# Mutating an antibody against an Okeania SGNH hydrolase-like protein

The target was an AlgX/AlgJ SGNH hydrolase-like domain-containing protein from an unclassified Okeania, possibly just one domain of it. The site was a mostly helical surface mixing hydrophobic, polar and charged side chains.

Target sequence: MKIFEELAEINRDKNSTLVVIYLPTRFDYYGNESDFWRQYLQVKLEKHNIIYLDLIAEFRKIIPNEKVETVFLEGDGHYSVFGNEFFANLLYENLLSMS

Starting antibody Fv: VH: DVQLQESGPSLVKPSQTLSLTCSVTGDLVSSRIWSWIRKFPGNRLEYMGYVLPNGSTYYNPSLKSRISITRDTSKNQYYLDLNSVTTEDTATYYCANYKTEYWGQGTLVTVSA VL: DIVLTQSPATLSVTPGNSVSLSCRASQSVLVSVHWYQQKSHESPRLLIKYALFDESGIPSRFRGRGRGTRFRLSINSVETEDFGMYFCQQRFFRRVTFGGGTKLEIK

Predicted complex (target, then binder):
Amino acid sequence: MKIFEELAEINRDKNSTLVVIYLPTRFDYYGNESDFWRQYLQVKLEKHNIIYLDLIAEFRKIIPNEKVETVFLEGDGHYSVFGNEFFANLLYENLLSMS
Amino acid sequence: DVQLQESGPSLVKPSQTLSLTCSVTGDLVSSRIWSWIRKFPGNRLEYMGYVLPNGSTYYNPSLKSRISITRDTSKNQYYLDLNSVTTEDTATYYCANYKTEYWGQGTLVTVSA
Amino acid sequence: DIVLTQSPATLSVTPGNSVSLSCRASQSVLVSVHWYQQKSHESPRLLIKYALFDESGIPSRFRGRGRGTRFRLSINSVETEDFGMYFCQQRFFRRVTFGGGTKLEIK
């Protein structure tokens, strides 16, 4: 938390808005292991008026189970070209709705 | 779950203001981005604009001087006003959420002398 | 503005055959192309979201593909209920536009 608080102060001094984004992993689609940590982080960041975006619910809702691998490169956790573009579009839509 | 219903006059005279209401059930008008779309004779769709949760709006540039989208969160409704209509504004008007996952049934508005 | 060009304007097909519909964007929209079906006297129905992903309840014979500027909707083994209008839509940034549509009709 201390690092995020310092970043928030720096951004306020520069008239910038800090947004913290959790980028979904392959395992976030199937499992709940990060749920507790992400919920904890959300509460802490909100108390310090830091914007937090978590795309996992929409990721699970939009992409059917059998097509999850279209957003990832084979053999590791990096996004495919399609995955980068998908999450970029999804992030834009979330930022638009936050106004 | 979410349902949208358009209401308003089916006939409007040229130079008047076209005013439509969208009633929303199953969700809060204050919680999503809501939009108006129209379909012209000849099956062309036009995205007219939307209103954000904070009340800000986006309007299609071709309509910007004539269009207003507003809402009443206590009635759970949002509205379209299109000023100075001509016969070219004859179309079926739809309300929908921003992502156009939920559509109203549509209402035909004819602009005729 | 981002212009979506759909082709062909009309596509005649015998039921049981497969078809492919084109949507071309005047600039990259990443993957923000969404496909709609509209039958006579009905509201548009979302078929495909984000170029690839079937909306819930949509038959698997509908398949989307593409990214950037070139997108396609395929319908394998067209059924009689599939005839009607098909529209692509983009939502890149704040500018939402539709294509001109493709009419799918019985041959």

All structures and binding outcomes here were computed, not measured. Numbering runs sequentially along each chain. Antibody residues are labelled heavy or light, and unlabelled residues belong to the target.

## Round 1: light S32E and R94A

In the light S32E and R94A variant, the predicted interaction was greatly weakened. Light S32 in CDR-L1 had made a backbone hydrogen bond to N89, while light R94 in CDR-L3 had made one to Y92 and lain against L96. No reliable pose emerged, so neither mutation could be singled out.

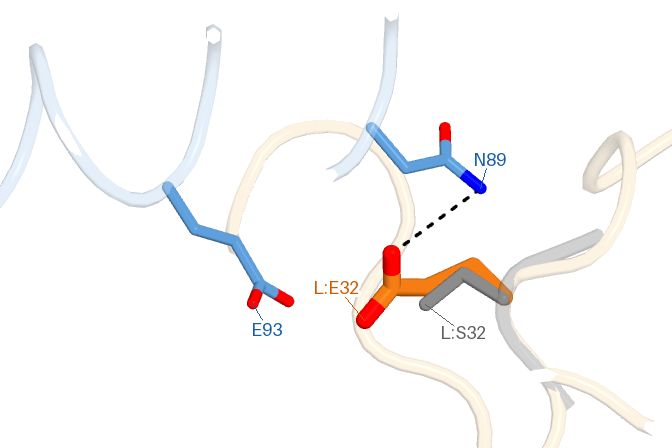
Light S32E near N89 and E93, with the old side chain gray, the new one orange and the target blue. Throughout, dashed lines are the polar contacts of just the one model drawn; the text counts only contacts that most of the models share.

## Round 2: light A51L

With light A51L, binding was expected to stay about level with the running best, still the starting design. Leucine at this CDR-L2 position packed against F82, which alanine had only grazed. However, light R67 lost its contact with V81 and its salt bridge to E85, perhaps cancelling the gain. The mutation was not kept.

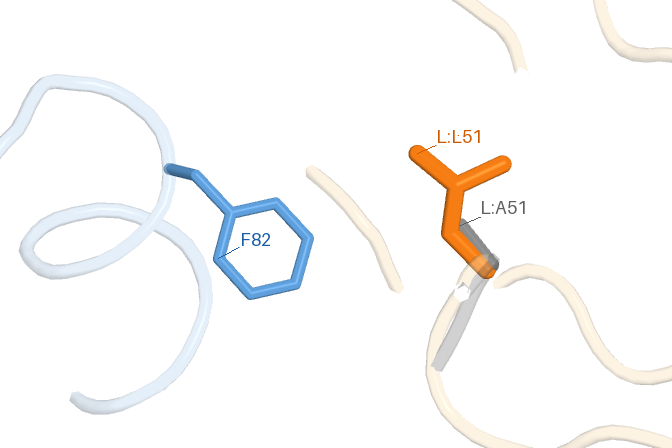
Light A51L beside F82.

## Round 3: light L52F

Light L52F left the modelled hold on the target far looser. This CDR-L2 leucine had rested on T70 and F82, its backbone hydrogen-bonded to K67. Phenylalanine gave no trustworthy pose, so a poor fit of the rigid ring could only be suspected.

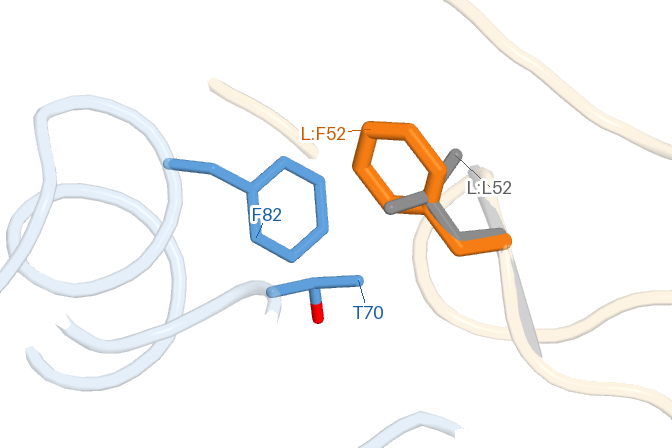
Light L52F near T70 and F82, overlaid on the earlier pose.

## Round 4: light L30F

The predicted interaction was much weaker with light L30F. The CDR-L1 leucine had lain against E85 and N89, and its replacement left no dependable pose. Since both side chains are hydrophobic, shape probably mattered.

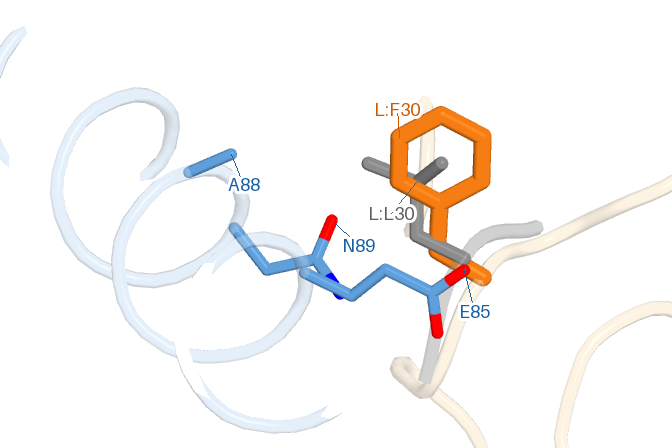
Light L30F near E85, A88 and N89.

## Round 5: light S32V and A51K

With light S32V and A51K, binding was expected to fall sharply. A branched side chain replaced the serine bonded to N89, and a charge arrived beside hydrophobic F82. Either could have been disruptive, but the complex was too uncertain to tell.

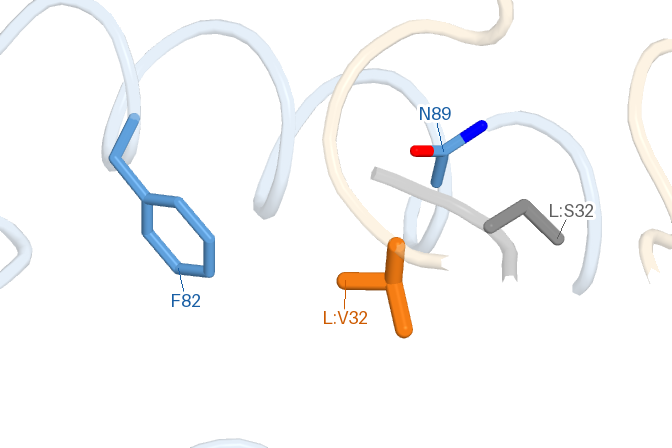
Light S32V near F82 and N89, overlaid on the earlier pose.

## Round 6: light D54N

Light D54N tightened the predicted hold and became the running best. The CDR-L2 aspartate had only brushed K67, and the neutral asparagine made no consistent contact. Light S32 and light Y50 both gained packing against N89, suggesting an indirect benefit from the loops settling differently.

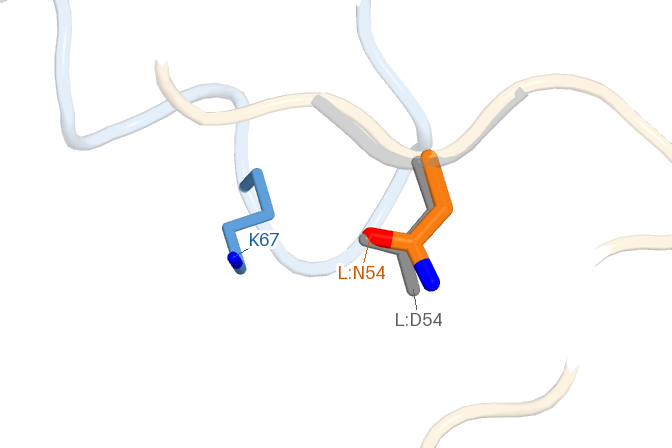
Light D54N near K67.

## Round 7: heavy Y50E, light F53L and F93L

Combining heavy Y50E with light F53L and F93L greatly weakened the modelled interaction. Light F53 in CDR-L2 had spanned I62, I63, P64, K67, F82 and F86. The smaller leucine lost I62, P64 and F86, a plausible but unisolated cause. Light L93 still reached Y92, while heavy E50 gave up the tyrosine's faint touch on L96.

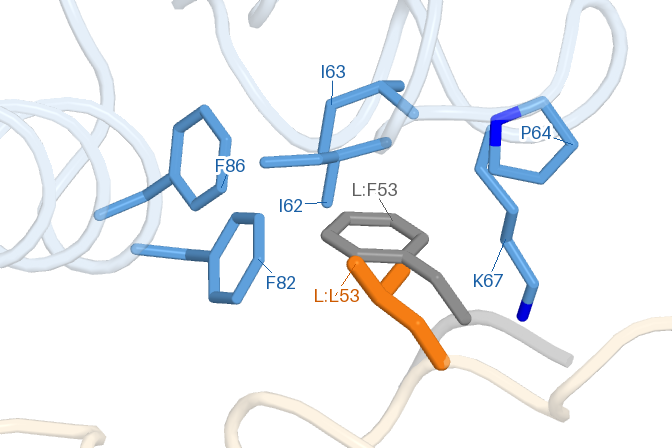
Light F53L among I62, I63, P64, K67, F82 and F86.

## Round 8: light V31K and K49W

With light V31K and K49W, expected binding dropped far below the running best. Light V31 in CDR-L1 had nestled against F82, E85 and F86, and framework residue light K49 against I62. No credible pose remained. Burying a lysine beside phenylalanines may have been costly, though the bulky tryptophan could also have interfered.

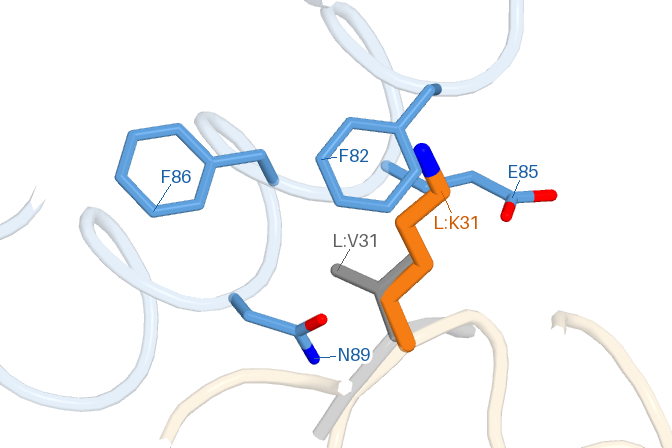
Light V31K near F82, E85, F86 and N89, overlaid on the earlier pose.

## Round 9: light R91G

Light R91G left the computed hold much looser. The CDR-L3 arginine had formed a salt bridge with E93, which glycine hardly reached. Packing on N89, Y92 and S99 also disappeared, so the arginine may have steadied the wider interface as well as pairing with a charge.

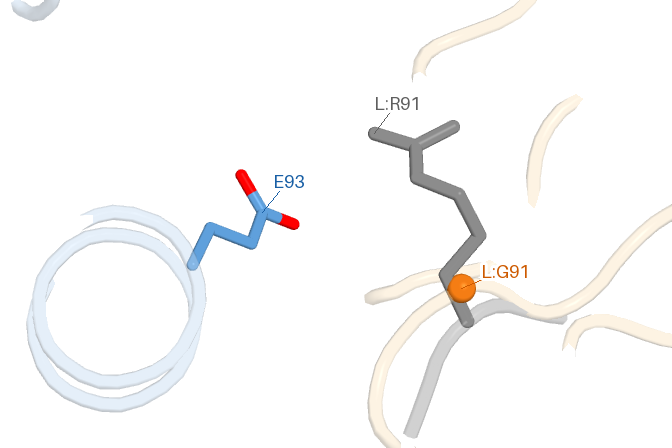
Light R91G near E93.

## Round 10: heavy Y98R and light L52I

In the heavy Y98R and light L52I variant, the predicted interaction was strengthened, and both joined the running best. Heavy R98 in CDR-H3 lay against L96 as tyrosine had, which arginine's long aliphatic stem allows. Light I52 kept the contacts with T70 and F82 and the backbone bond to K67. These unchanged contacts did not explain the gain.

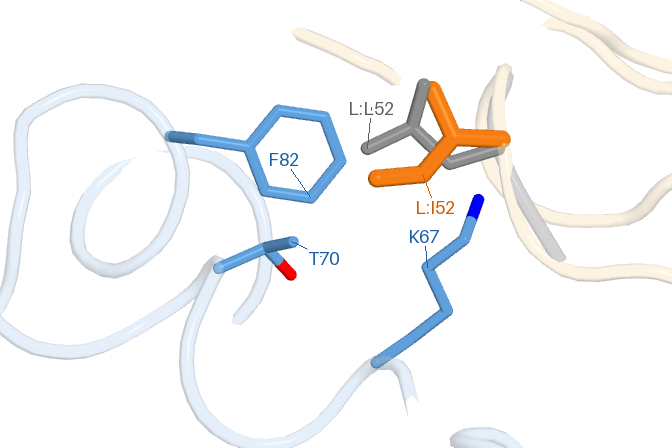
Light L52I near K67, T70 and F82.

## Round 11: heavy P53V, light L30I and R91P

With heavy P53V and light L30I and R91P, binding was expected to decrease steeply, and no convincing pose was found. Heavy P53 in CDR-H2 had only skimmed S97, whereas light L30 had packed against E85 and N89. Proline at light 91 could not bridge to E93, echoing round 9, although any of the mutations might have contributed.

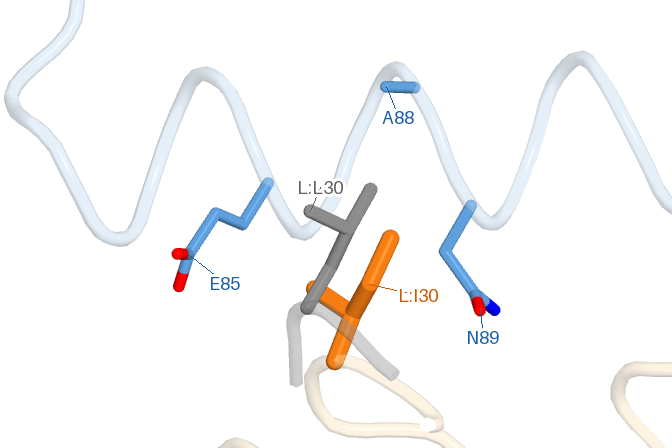
Light L30I near E85, A88 and N89.

## Round 12: heavy Y50G, light L30V and S32Q

Heavy Y50G with light L30V and S32Q left the predicted hold far looser, without a reliable pose. Heavy Y50 had been marginal at L96, but both light residues had touched N89. Shortening one and lengthening the other may have spoiled that fit.

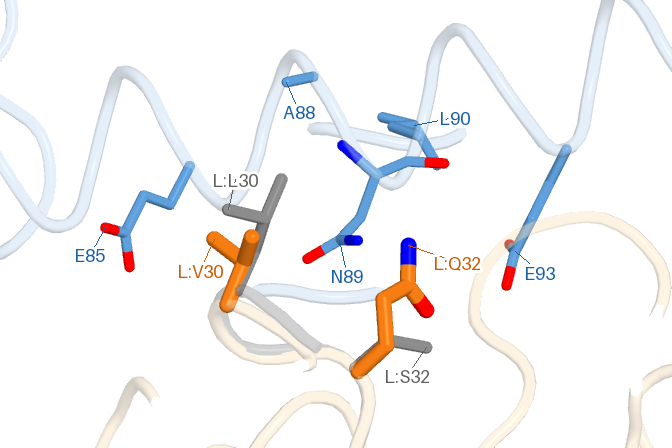
Light L30V and S32Q near E85, A88, N89, L90 and E93, overlaid on the earlier pose.

## Round 13: heavy R32G and N54S, light R94K

The modelled interaction was strengthened by heavy R32G and N54S with light R94K, giving a new running best. In CDR-H2, heavy S54 hydrogen-bonded to the backbone of S99, where asparagine had by then only packed. Heavy position 32 still had no stable contact, and light 94 still only grazed L96. Heavy Y50 took over from heavy I33 against L96, and light Y50 gained L90. The new bond may have helped, but it was not tested alone.

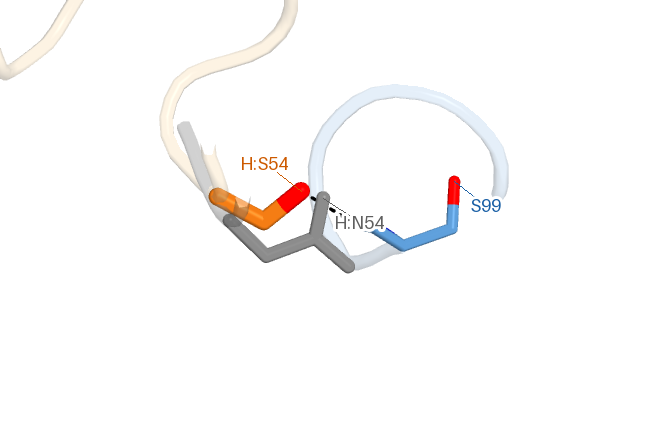
Heavy N54S beside S99.

## Round 14: light S32N and I52W

With light S32N and I52W, binding was expected to decrease. Light N32 kept its N89 contacts and added a hydrogen bond to E93, and light W52 still covered T70 and F82, so a large ring there could retain a pose. However, light F53 lost I62, heavy Y50 lost L96, and light R65 came close to the similarly charged K67. Those costs may have outweighed the new bond.

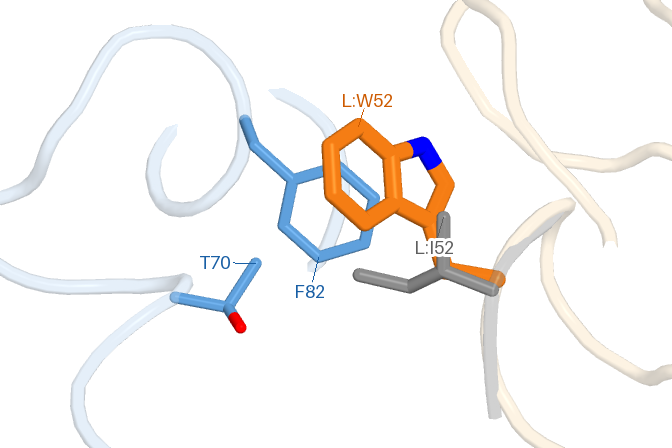
Light I52W near T70 and F82.

## Round 15: light V31T

Light V31T left the predicted hold about as it was and was not kept. Threonine, similar in shape to valine, preserved the packing on F82, E85 and F86 and the backbone bond to N89. It added another hydrogen bond to N89, perhaps offset by light S32 losing its packing there.

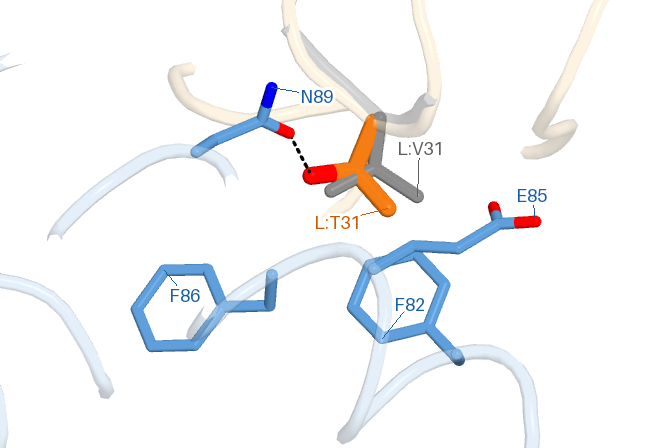
Light V31T among F82, E85, F86 and N89.

## Round 16: heavy Y50I and L52I, light A51V

In the variant with heavy Y50I and L52I and light A51V, the computed interaction was weakened. Both CDR-H2 residues had packed against L96, but heavy I50 scarcely reached it and heavy I52 met S99 instead. Light V51 lost alanine's slight contact with F82, and light F93 slipped off Y92. Uncovering hydrophobic L96 was a plausible cost.

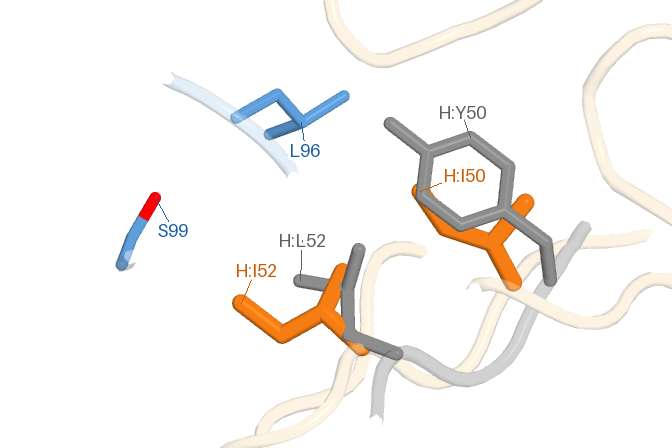
Heavy L52I and Y50I near L96 and S99.

## Round 17: heavy Y50L, light Y50K and I52T

With heavy Y50L and light Y50K and I52T, expected binding fell far below the running best, and the pose became unreliable. Light Y50 in CDR-L2 had packed against I62, F86, L90 and E93 while hydrogen-bonding to E93. Lysine could complement that charge but would probably replace the ring poorly. The other mutations also altered side chains that had contacted L96, T70 and F82.

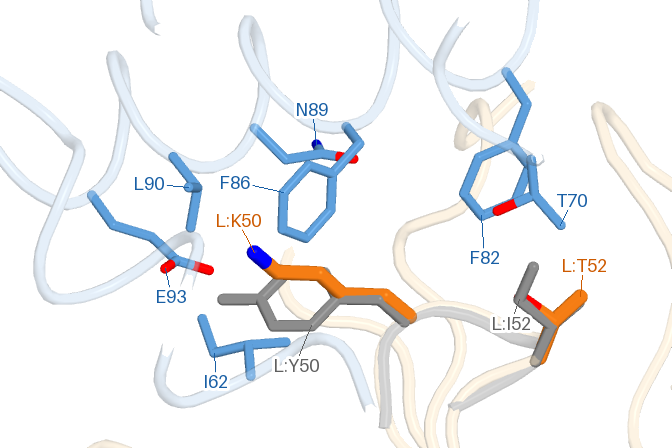
Light Y50K and I52T near I62, T70, F82, F86, N89, L90 and E93, overlaid on the earlier pose.

## Round 18: heavy K99H, light L30Q and F53R

Heavy K99H with light L30Q and F53R left the modelled hold much looser and shifted the pose. Heavy H99 in CDR-H3 traded a salt bridge to E58 for a hydrogen bond to E93. Light Q30 bonded to E85 but left N89, and light R53 abandoned the hydrophobic patch for the backbone of R60 and K61. Light V31 and S32 both lost their backbone bonds to N89. The new polar contacts apparently could not compensate.

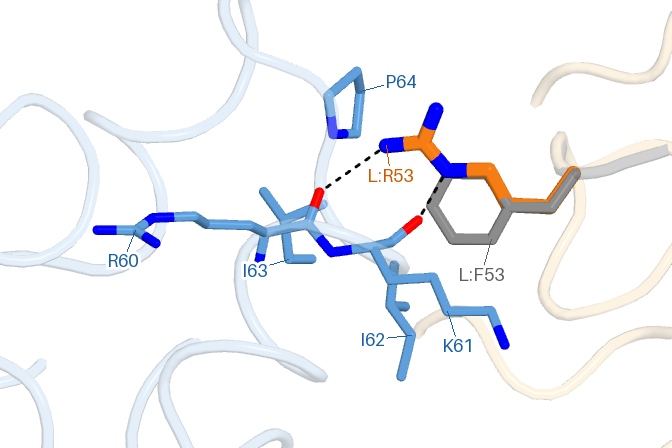
Light F53R near R60, K61, I62, I63 and P64, with the old binder overlaid on the new pose.

## The best design

The round 13 design was best overall, with a confidently modelled interface and predicted binding far better than at the start. It carried heavy R32G, N54S and Y98R, and light L52I, D54N and R94K.

Final sequence: VH: DVQLQESGPSLVKPSQTLSLTCSVTGDLVSSGIWSWIRKFPGNRLEYMGYVLPSGSTYYNPSLKSRISITRDTSKNQYYLDLNSVTTEDTATYYCANRKTEYWGQGTLVTVSA VL: DIVLTQSPATLSVTPGNSVSLSCRASQSVLVSVHWYQQKSHESPRLLIKYAIFNESGIPSRFRGRGRGTRFRLSINSVETEDFGMYFCQQRFFKRVTFGGGTKLEIK

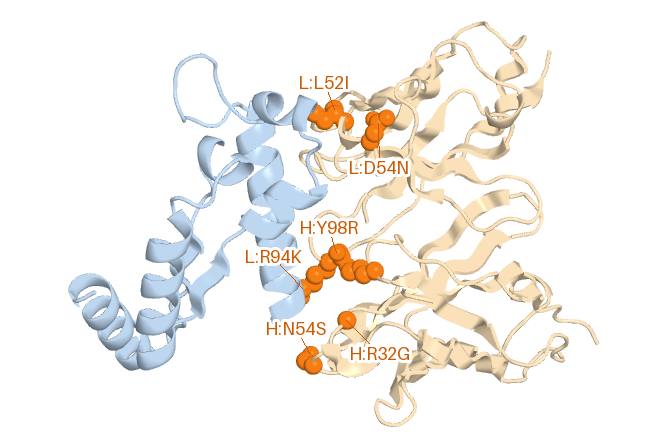
The final complex, with the target pale blue, the binder pale orange and the mutated side chains as orange spheres.

## What this target wants

The predictions favored aromatic rings at light 50 and 53, covering the hydrophobic surface around I62 and F86, and isoleucine or leucine at light 52 against T70 and F82. Around N89 they favored leucine at light 30, a compact valine or threonine at light 31, and serine at light 32, with the backbone hydrogen bonds intact.

The acidic residues suited positive partners: heavy K99 for E58, light R67 for E85, and light R91, whose E93 bridge appeared in earlier models though not among the final contacts. Heavy Y50, L52 and R98 covered L96, heavy S54 bonded to S99, and light F92 and F93 rested on Y92.

The clearest changes to avoid, each tested alone, were phenylalanine at light 30 or 52 and glycine at light 91. Combined mutations also argued against putting charges into the hydrophobic patch or trading established packing for an extra hydrogen bond.